Interviewer: The binder covers a patch of helices and neighbouring loops on a DUF3168 domain-containing protein from Nitrosospira. It is a nanobody, numbered sequentially along its chain rather than by an antibody scheme.

The target: MPSKREQILSAVVTLLTGATPAGANVFRSRVTAIGREESPAIIVRPEEDIPEKQFAGMTISTLAMAIDVYTRGDVPDQLADPIIAAAHARIMADPTLSGLASLTLQGPAKWEMHEADQTAGFATFLYHVRYTTKVYDLTQ

The starting nanobody: EVQLVESGGGQVETGGSLRLSCQASGSLSSVYYAAWFRQRPGKEREFVATINRSGTYTTYGSSVKGRFTISRDNAKSTVYLQMNSLKPEDTAVYYCYALTASGQSWGQGTQVTVSS

Structure prediction before any mutation:
């Protein structure tokens, strides 16, 4: 049974698949390069997960979940904007993620540029997802 | 793991309506998100509609918004897709999808054919 962290990440992949201009190109982490036919794309990955508090046999954690938006073109950060806007709307429409989380909050964003045949860029948007588990069971 | 069985597909005239059903093997309370996807001839599988566990949020693909409605009936452990104002381009195999703690599950699909 996957950890609640992994359940949260899978839920966000589901929410975003087909729901933005990135279409079906939504990946749960990616170590290989994004091909031209896979652009634009969204990558959902954990950045950091902090156990903030333990109380009454429960751990309360904040997951920094990263949403990477990969685009190719003359102005890749501009091309990413409608994808980011659609992804944000989808995530924040169900801020408890069907009860997997207590709360989802918008975090910081960062942009990187990459050289290619066509200019490519990554925009990374963090979301802070508050969730609980039993102290002894990351799946519950 | 949830098993999903679609039904309600068939042939219908342009402008007609169909209602697809997706029966889940367990309680829908364990399903975080249910969805419908479709695969049109010669195309990749595409998103149609999603509903969250409480039924409070639904989302639709742009090509079906305003014509299709996703819903759920927890007592019958069934997810529905009401398809109105059907067009020939809606011809596809429609797949039910569910996300649970154990991961994603897909149905085997039901054919919808919209004739001119």
């Amino acid at each position: 049974m996957p950890s609640k962290r992994e359940q949260i990440l899978s839920a966000v992949v589901t929410l975003l698949t087909g729901a933005t201009p990135a279409g079906a190109n939504v990946f749960r982490s990616r170590v290989t390069a994004i091909g031209r036919e896979e652009s634009p794309a969204i990558i959902v990955r954990p950045e950091e997960d902090i156990p903030e508090k333990q109380f009454a046999g429960m751990t309360i954690s904040t997951l920094a979940m990263a949403i990477d938006v990969y685009t190719r073109g003359d102005v890749p950060d501009q091309l990413a904007d409608p994808i980011i806007a659609a992804a944000h709307a989808r995530i924040m429409a169900d801020p408890t993620l069907s009860g997997l989380a207590s709360l989802t909050l918008q975090g910081p964003a960062k942009w990187e540029m990459h050289e290619a045949d066509q200019t490519a860029g990554f925009a990374t948007f963090l979301y802070h997802v508050r969730y609980t588990t039993k102290v002894y069971d990351l799946t519950q | 793991e949830v098993q999903l069985v679609e039904s309600g597909g068939g042939q219908v005239e342009t402008g007609g309506s169909l209602r697809l059903s997706c029966q889940a093997s367990g309680s829908l309370s364990s399903v975080y998100y249910a969805a419908w996807f479709r695969q049109r001839p010669g195309k990749e599988r595409e998103f149609v509609a999603t509903i969250n566990r409480s039924g409070t949020y639904t989302t639709y693909g742009s090509s079906v918004k305003g014509r299709f409605t996703i819903s759920r009936d927890n007592a019958k452990s069934t997810v529905y897709l009401q398809m109105n104002s059907l067009k020939p381009e809606d011809t596809a195999v429609y797949y039910c999808y569910a996300l649970t703690a154990s991961g994603q599950s897909w149905g085997q699909g039901t054919q919808v054919t919209v004739s001119s």

How do they meet?

Designer: The binder's CDR1 lies against target Q7, A11, L15 and the loop around S98. CDR2 reaches R90, A93, D94 and S98, CDR3 covers S10, A11 and T14, and framework phenylalanines meet T17 and G18. These structures and all the effects on binding, however believable, are computed rather than measured.

Interviewer: Call the best design at each stage the parent. What happens with Y33G in CDR1 and N52D in CDR2?

Designer: The candidate is predicted to bind worse, and has no reliable placement. In the parent, Y33 rests against target A11, L15, L97 and S98, and both Y33 and N52 hydrogen-bond to target D94. Glycine probably leaves a hollow and aspartate may repel D94, but their effects cannot be separated.

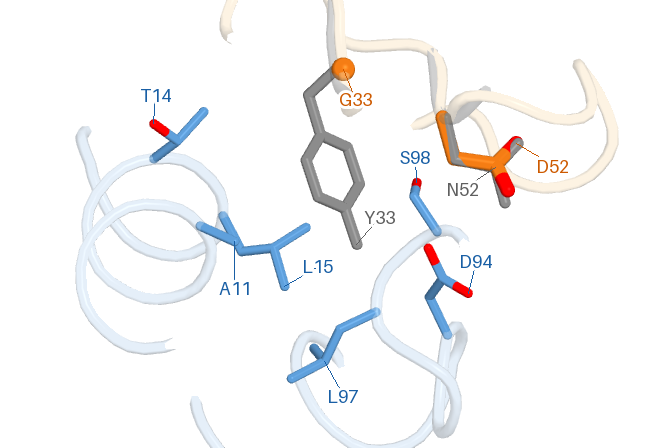
Y33G and N52D overlaid on the parent's pose, with old side chains gray, new ones orange, and target residues, including L15 and D94, blue. Here and below, any dashes link polar atoms that lie close in one sampled model; the text follows the consensus of the predictions, so the two can differ.

Interviewer: And Y32L in CDR1 with R53S in CDR2?

Designer: Together they are predicted to weaken binding greatly. The parent's Y32 hydrogen-bonds to target Q7 and lies over L100, while both Y32 and R53 touch target S98 and form hydrogen bonds with it involving backbone. The candidate's pose is uncertain, but smaller side chains may support that loop less well.

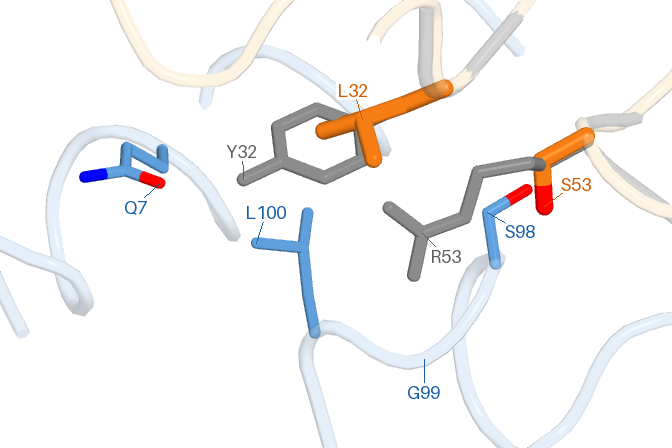
Y32L and R53S on the parent's pose, beside target Q7, S98 and L100.

Interviewer: What about Y57M in CDR2?

Designer: The modelled interface improves, and this candidate becomes the parent. Tyrosine leans on target A93, whereas methionine settles against D94. A flexible, unbranched side chain may fit better where the target's helix gives way to a loop.

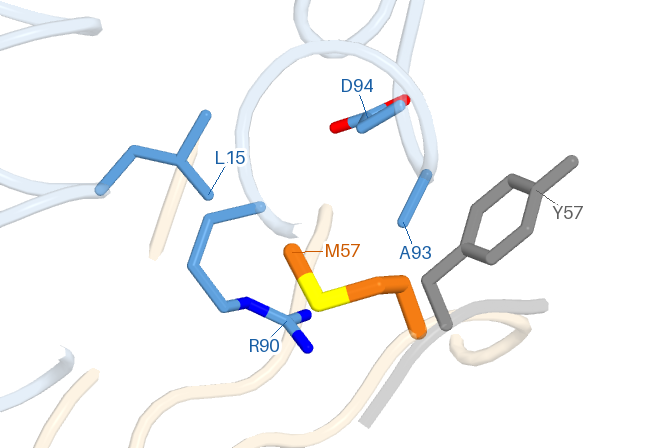
Y57M near target R90, A93 and D94.

Interviewer: How does Y32T fare?

Designer: It is expected to hurt badly, and its placement is unreliable. Threonine keeps a hydroxyl but is probably too short to span target Q7 and L100 as tyrosine does.

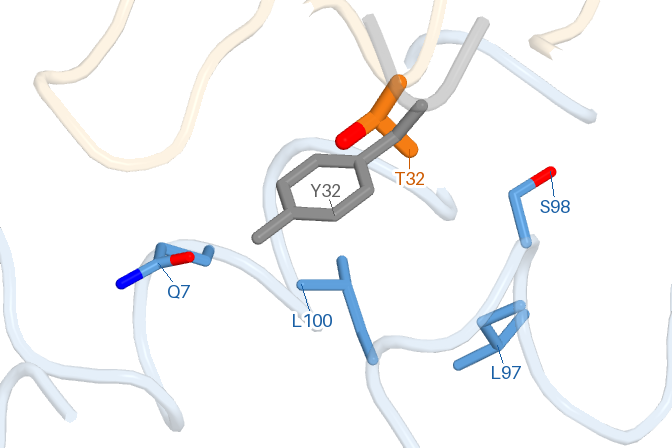
Y32T with target Q7, S98 and L100.

Interviewer: And A101H in CDR3?

Designer: The predicted effect is negative, so alanine stays. It only grazes target M1, P2 and Q7, while histidine presses against M1 and Q7 and hydrogen-bonds to Q7. Those added contacts do not explain the result.

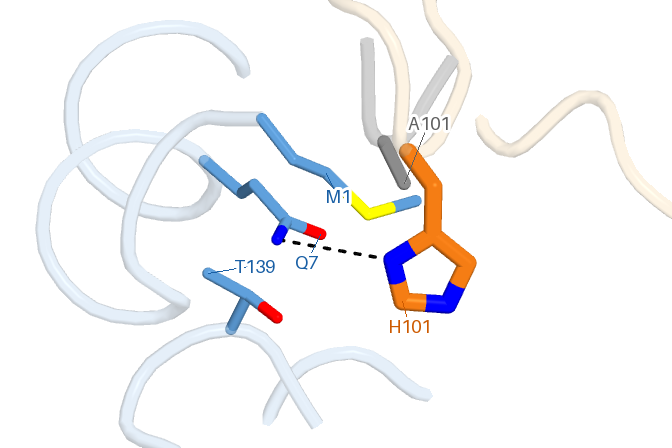
A101H beside target M1, Q7 and T139.

Interviewer: What does M57E do?

Designer: It is predicted to weaken binding sharply. No trustworthy pose emerges, but methionine sits against target D94, so glutamate would plausibly bring like charges together.

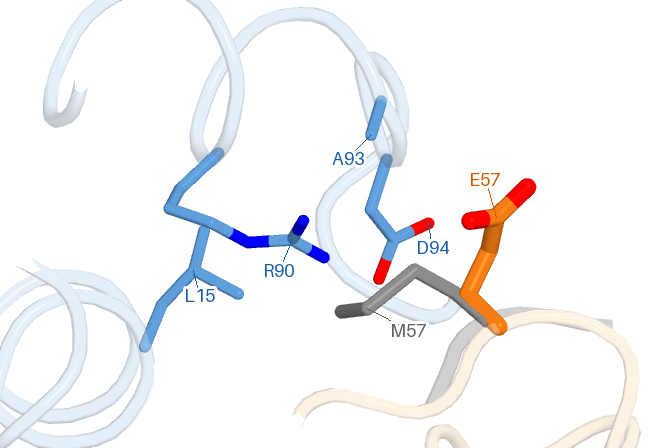
M57E on the parent's pose, near target R90, A93 and D94.

Interviewer: How about Y33S in CDR1 with T58E in CDR2?

Designer: This candidate is predicted to bind far worse, and cannot be placed with confidence. Serine removes the ring that covers target A11, T14, L15 and L97, and probably cannot reach D94. The binder's T58 only brushes target R90, which makes the lost ring the likelier cause, though neither mutation is isolated.

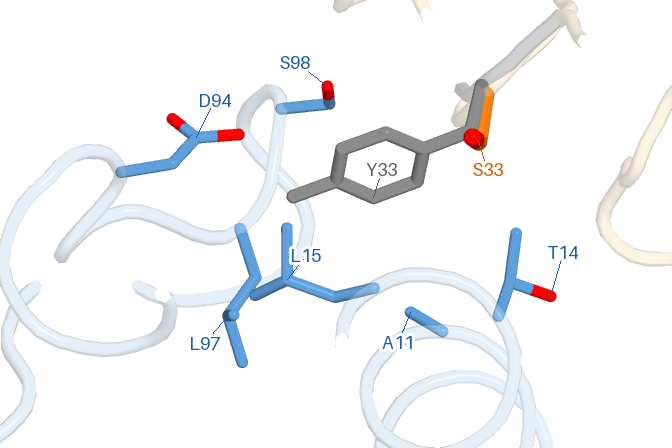
Y33S on the parent's pose, among target A11, T14, L15, D94 and L97.

Interviewer: And N52E alone?

Designer: The predicted effect is strongly negative, with no dependable pose. The parent's N52 touches target D94, so a longer, acidic side chain may crowd or repel it. Repulsion would also fit the earlier candidate containing N52D.

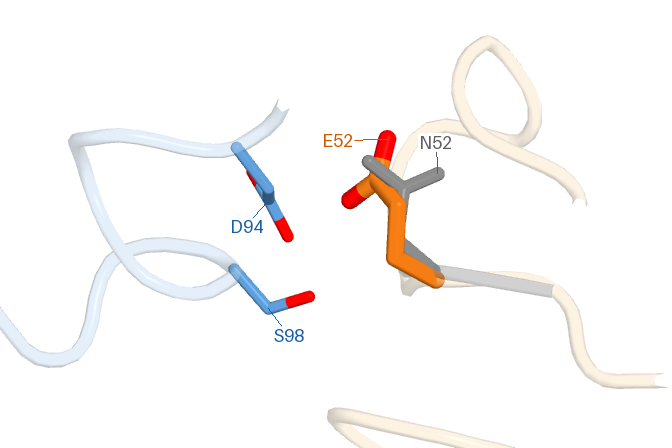
N52E on the parent's pose, beside target D94 and S98.

Interviewer: What comes of Y97F and L99N in CDR3?

Designer: They are predicted to strengthen binding, and both carry forward. Phenylalanine stays against target T14 but gives up tyrosine's hydrogen bond to it. Where leucine touches target S10 and A11, asparagine keeps the A11 contact and supplies its own hydrogen bond to T14. The binder's T59 also gains contact with target G18. The pair may divide the work well, with a ring for T14's nonpolar part and an amide for its polar groups, but neither earns the credit alone.

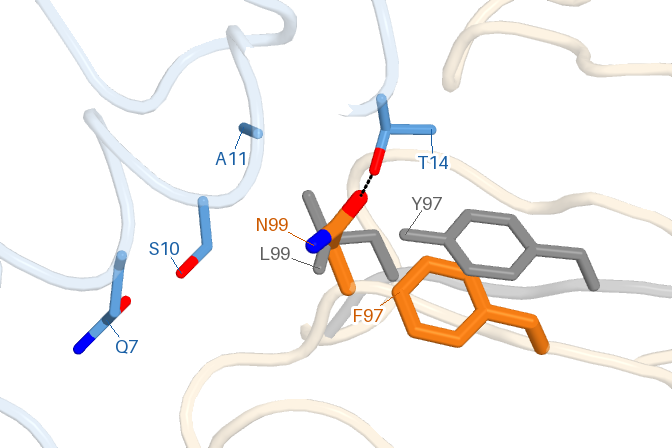
Y97F and L99N with target S10, A11 and T14.

Interviewer: What about M57F on this parent?

Designer: The modelled interface deteriorates markedly. Methionine now lies along target R90, A93 and D94, while phenylalanine reaches only A93. A rigid ring apparently follows this surface less well.

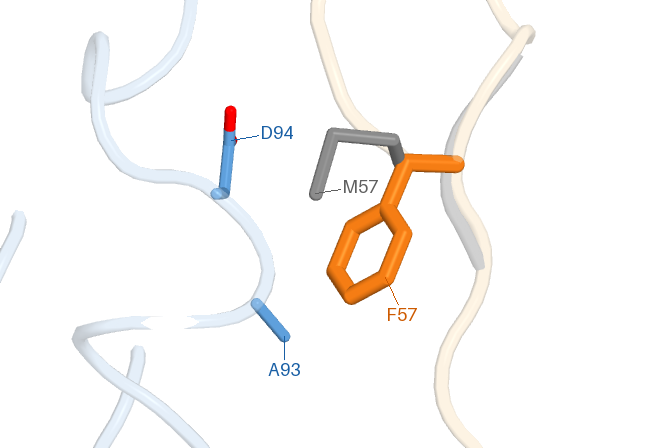
M57F near target A93 and D94, with the parent overlaid on the new pose.

Interviewer: And Q104N in CDR3?

Designer: It is expected to hurt a great deal, and leaves the pose in doubt. The mutation shortens a side chain that only skims target S10, so the contacts offer little explanation.

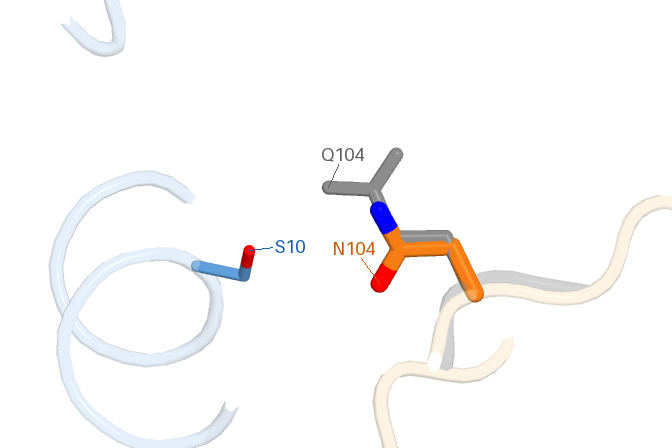
Q104N on the parent's pose, beside target S10.

Interviewer: What do T59A in CDR2 and F97Y in CDR3 do together?

Designer: Their predicted effect is sharply negative, and the pose is unreliable. The parent's T59 touches target G18 and A19 and makes a hydrogen bond to R90 that alanine's side chain cannot form. Tyrosine returns a hydroxyl to the ring lying against target T14, where the binder's N99 now bonds. This candidate alone cannot show which mutation is responsible.

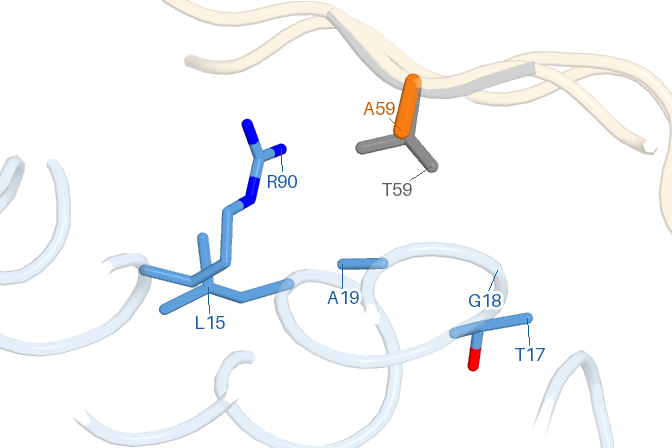
T59A on the parent's pose, near target G18, A19 and R90.

Interviewer: What happens with M57Y, restoring the starting residue?

Designer: The candidate is predicted to bind much worse. Tyrosine touches target R90 and A93 and adds a hydrogen bond to R90, but loses D94, and the binder's T59 loses target G18. The new bond seemingly cannot make up for the poorer fit.

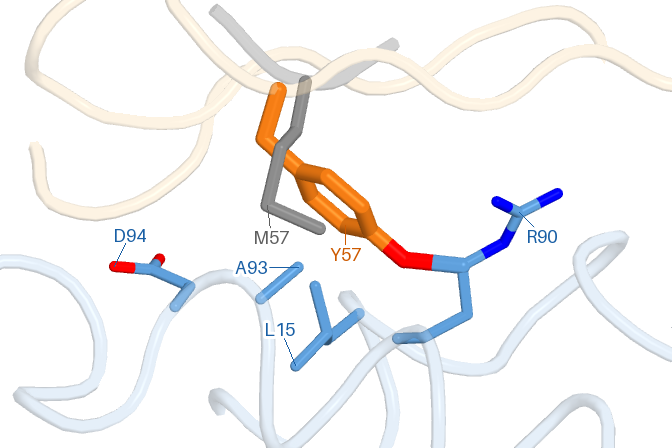
M57Y with target R90, A93 and D94.

Interviewer: How does Y32G fare?

Designer: It is predicted to weaken binding severely, with no convincing placement. In this parent, Y32 covers target S98 and L100 and bonds to S98 through its backbone. Glycine could keep that bond in principle, but it removes the ring and may loosen CDR1.

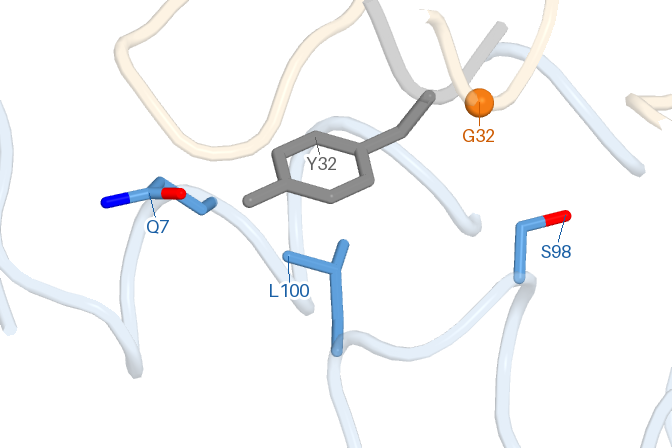
Y32G with target Q7, S98 and L100.

Interviewer: And M57F in CDR2 with S102M in CDR3?

Designer: The modelled interface deteriorates greatly. Phenylalanine again keeps only target A93. The new methionine rests on target M1, where serine only grazes M1 and P2. Since M57F alone is already predicted to be strongly unfavorable, S102M evidently does not rescue it, and its own effect is unknown.

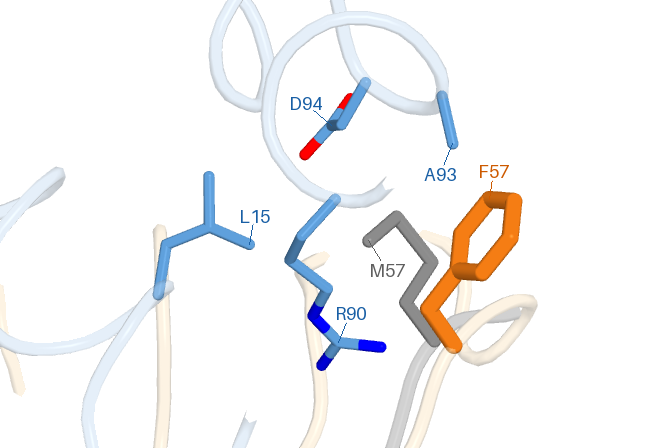
M57F beside target R90, A93 and D94.

Interviewer: What does T59A do by itself?

Designer: It is expected to help, and this candidate becomes the parent. Alanine loses the hydrogen bond to target R90 but stays against G18 and A19, and the binder's F47 gains target A24. A smaller side chain may let that loop settle closer. This points to F97Y as the problem in the earlier pair, perhaps because its hydroxyl competes with the binder's N99.

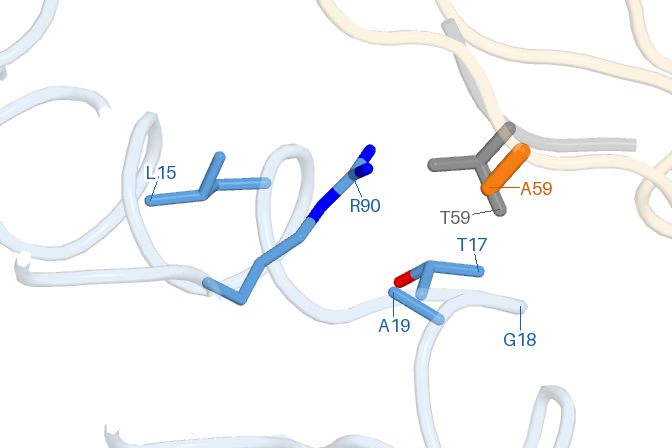
T59A beside target G18, A19 and R90.

Interviewer: And M57R?

Designer: The predicted effect is heavily negative, with no clear pose. Arginine might pair with target D94, but methionine also lies against R90 and A93, where extra bulk and positive charge probably fit poorly.

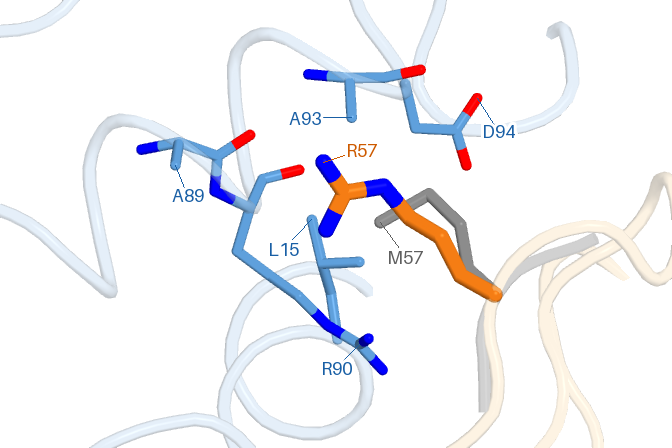
M57R on the parent's pose, near target R90, A93 and D94.

Interviewer: Which design comes out best overall?

Designer: The one carrying Y57M, T59A, Y97F and L99N, which is predicted to bind far better than the start and has a confidently modelled interface.

Its sequence: EVQLVESGGGQVETGGSLRLSCQASGSLSSVYYAAWFRQRPGKEREFVATINRSGTMTAYGSSVKGRFTISRDNAKSTVYLQMNSLKPEDTAVYYCFANTASGQSWGQGTQVTVSS

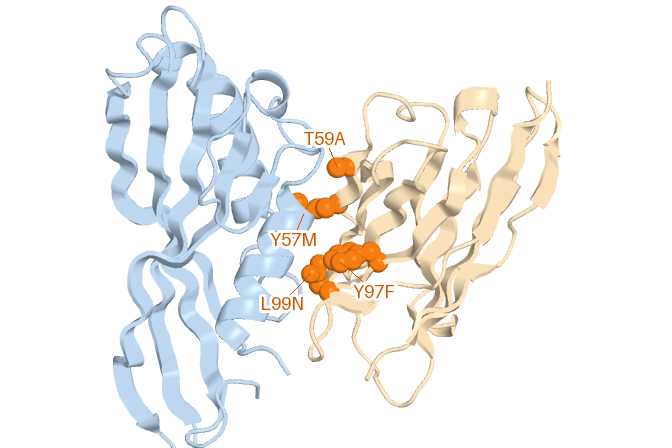
The final complex, with the target pale blue, the binder pale orange and the changed side chains as orange spheres.

Interviewer: So what does this target want from a binder?

Designer: The predictions favor tyrosines at binder positions 32 and 33, the first over target S98 and L100, the second covering the patch around L15 and bonding to D94. The binder's R53 also holds target S98, though it is never changed alone. At 57 they favor flexible, uncharged methionine along target R90, A93 and D94, and at 59 a small alanine against G18 and A19. Around target T14, they favor the binder's F97 paired with N99.

They disfavor shrinking the CDR1 tyrosines, placing acids near target D94, and putting rings or charges at binder position 57, as well as A101H and Q104N. Across these candidates, fit appears to matter more than an extra hydrogen bond.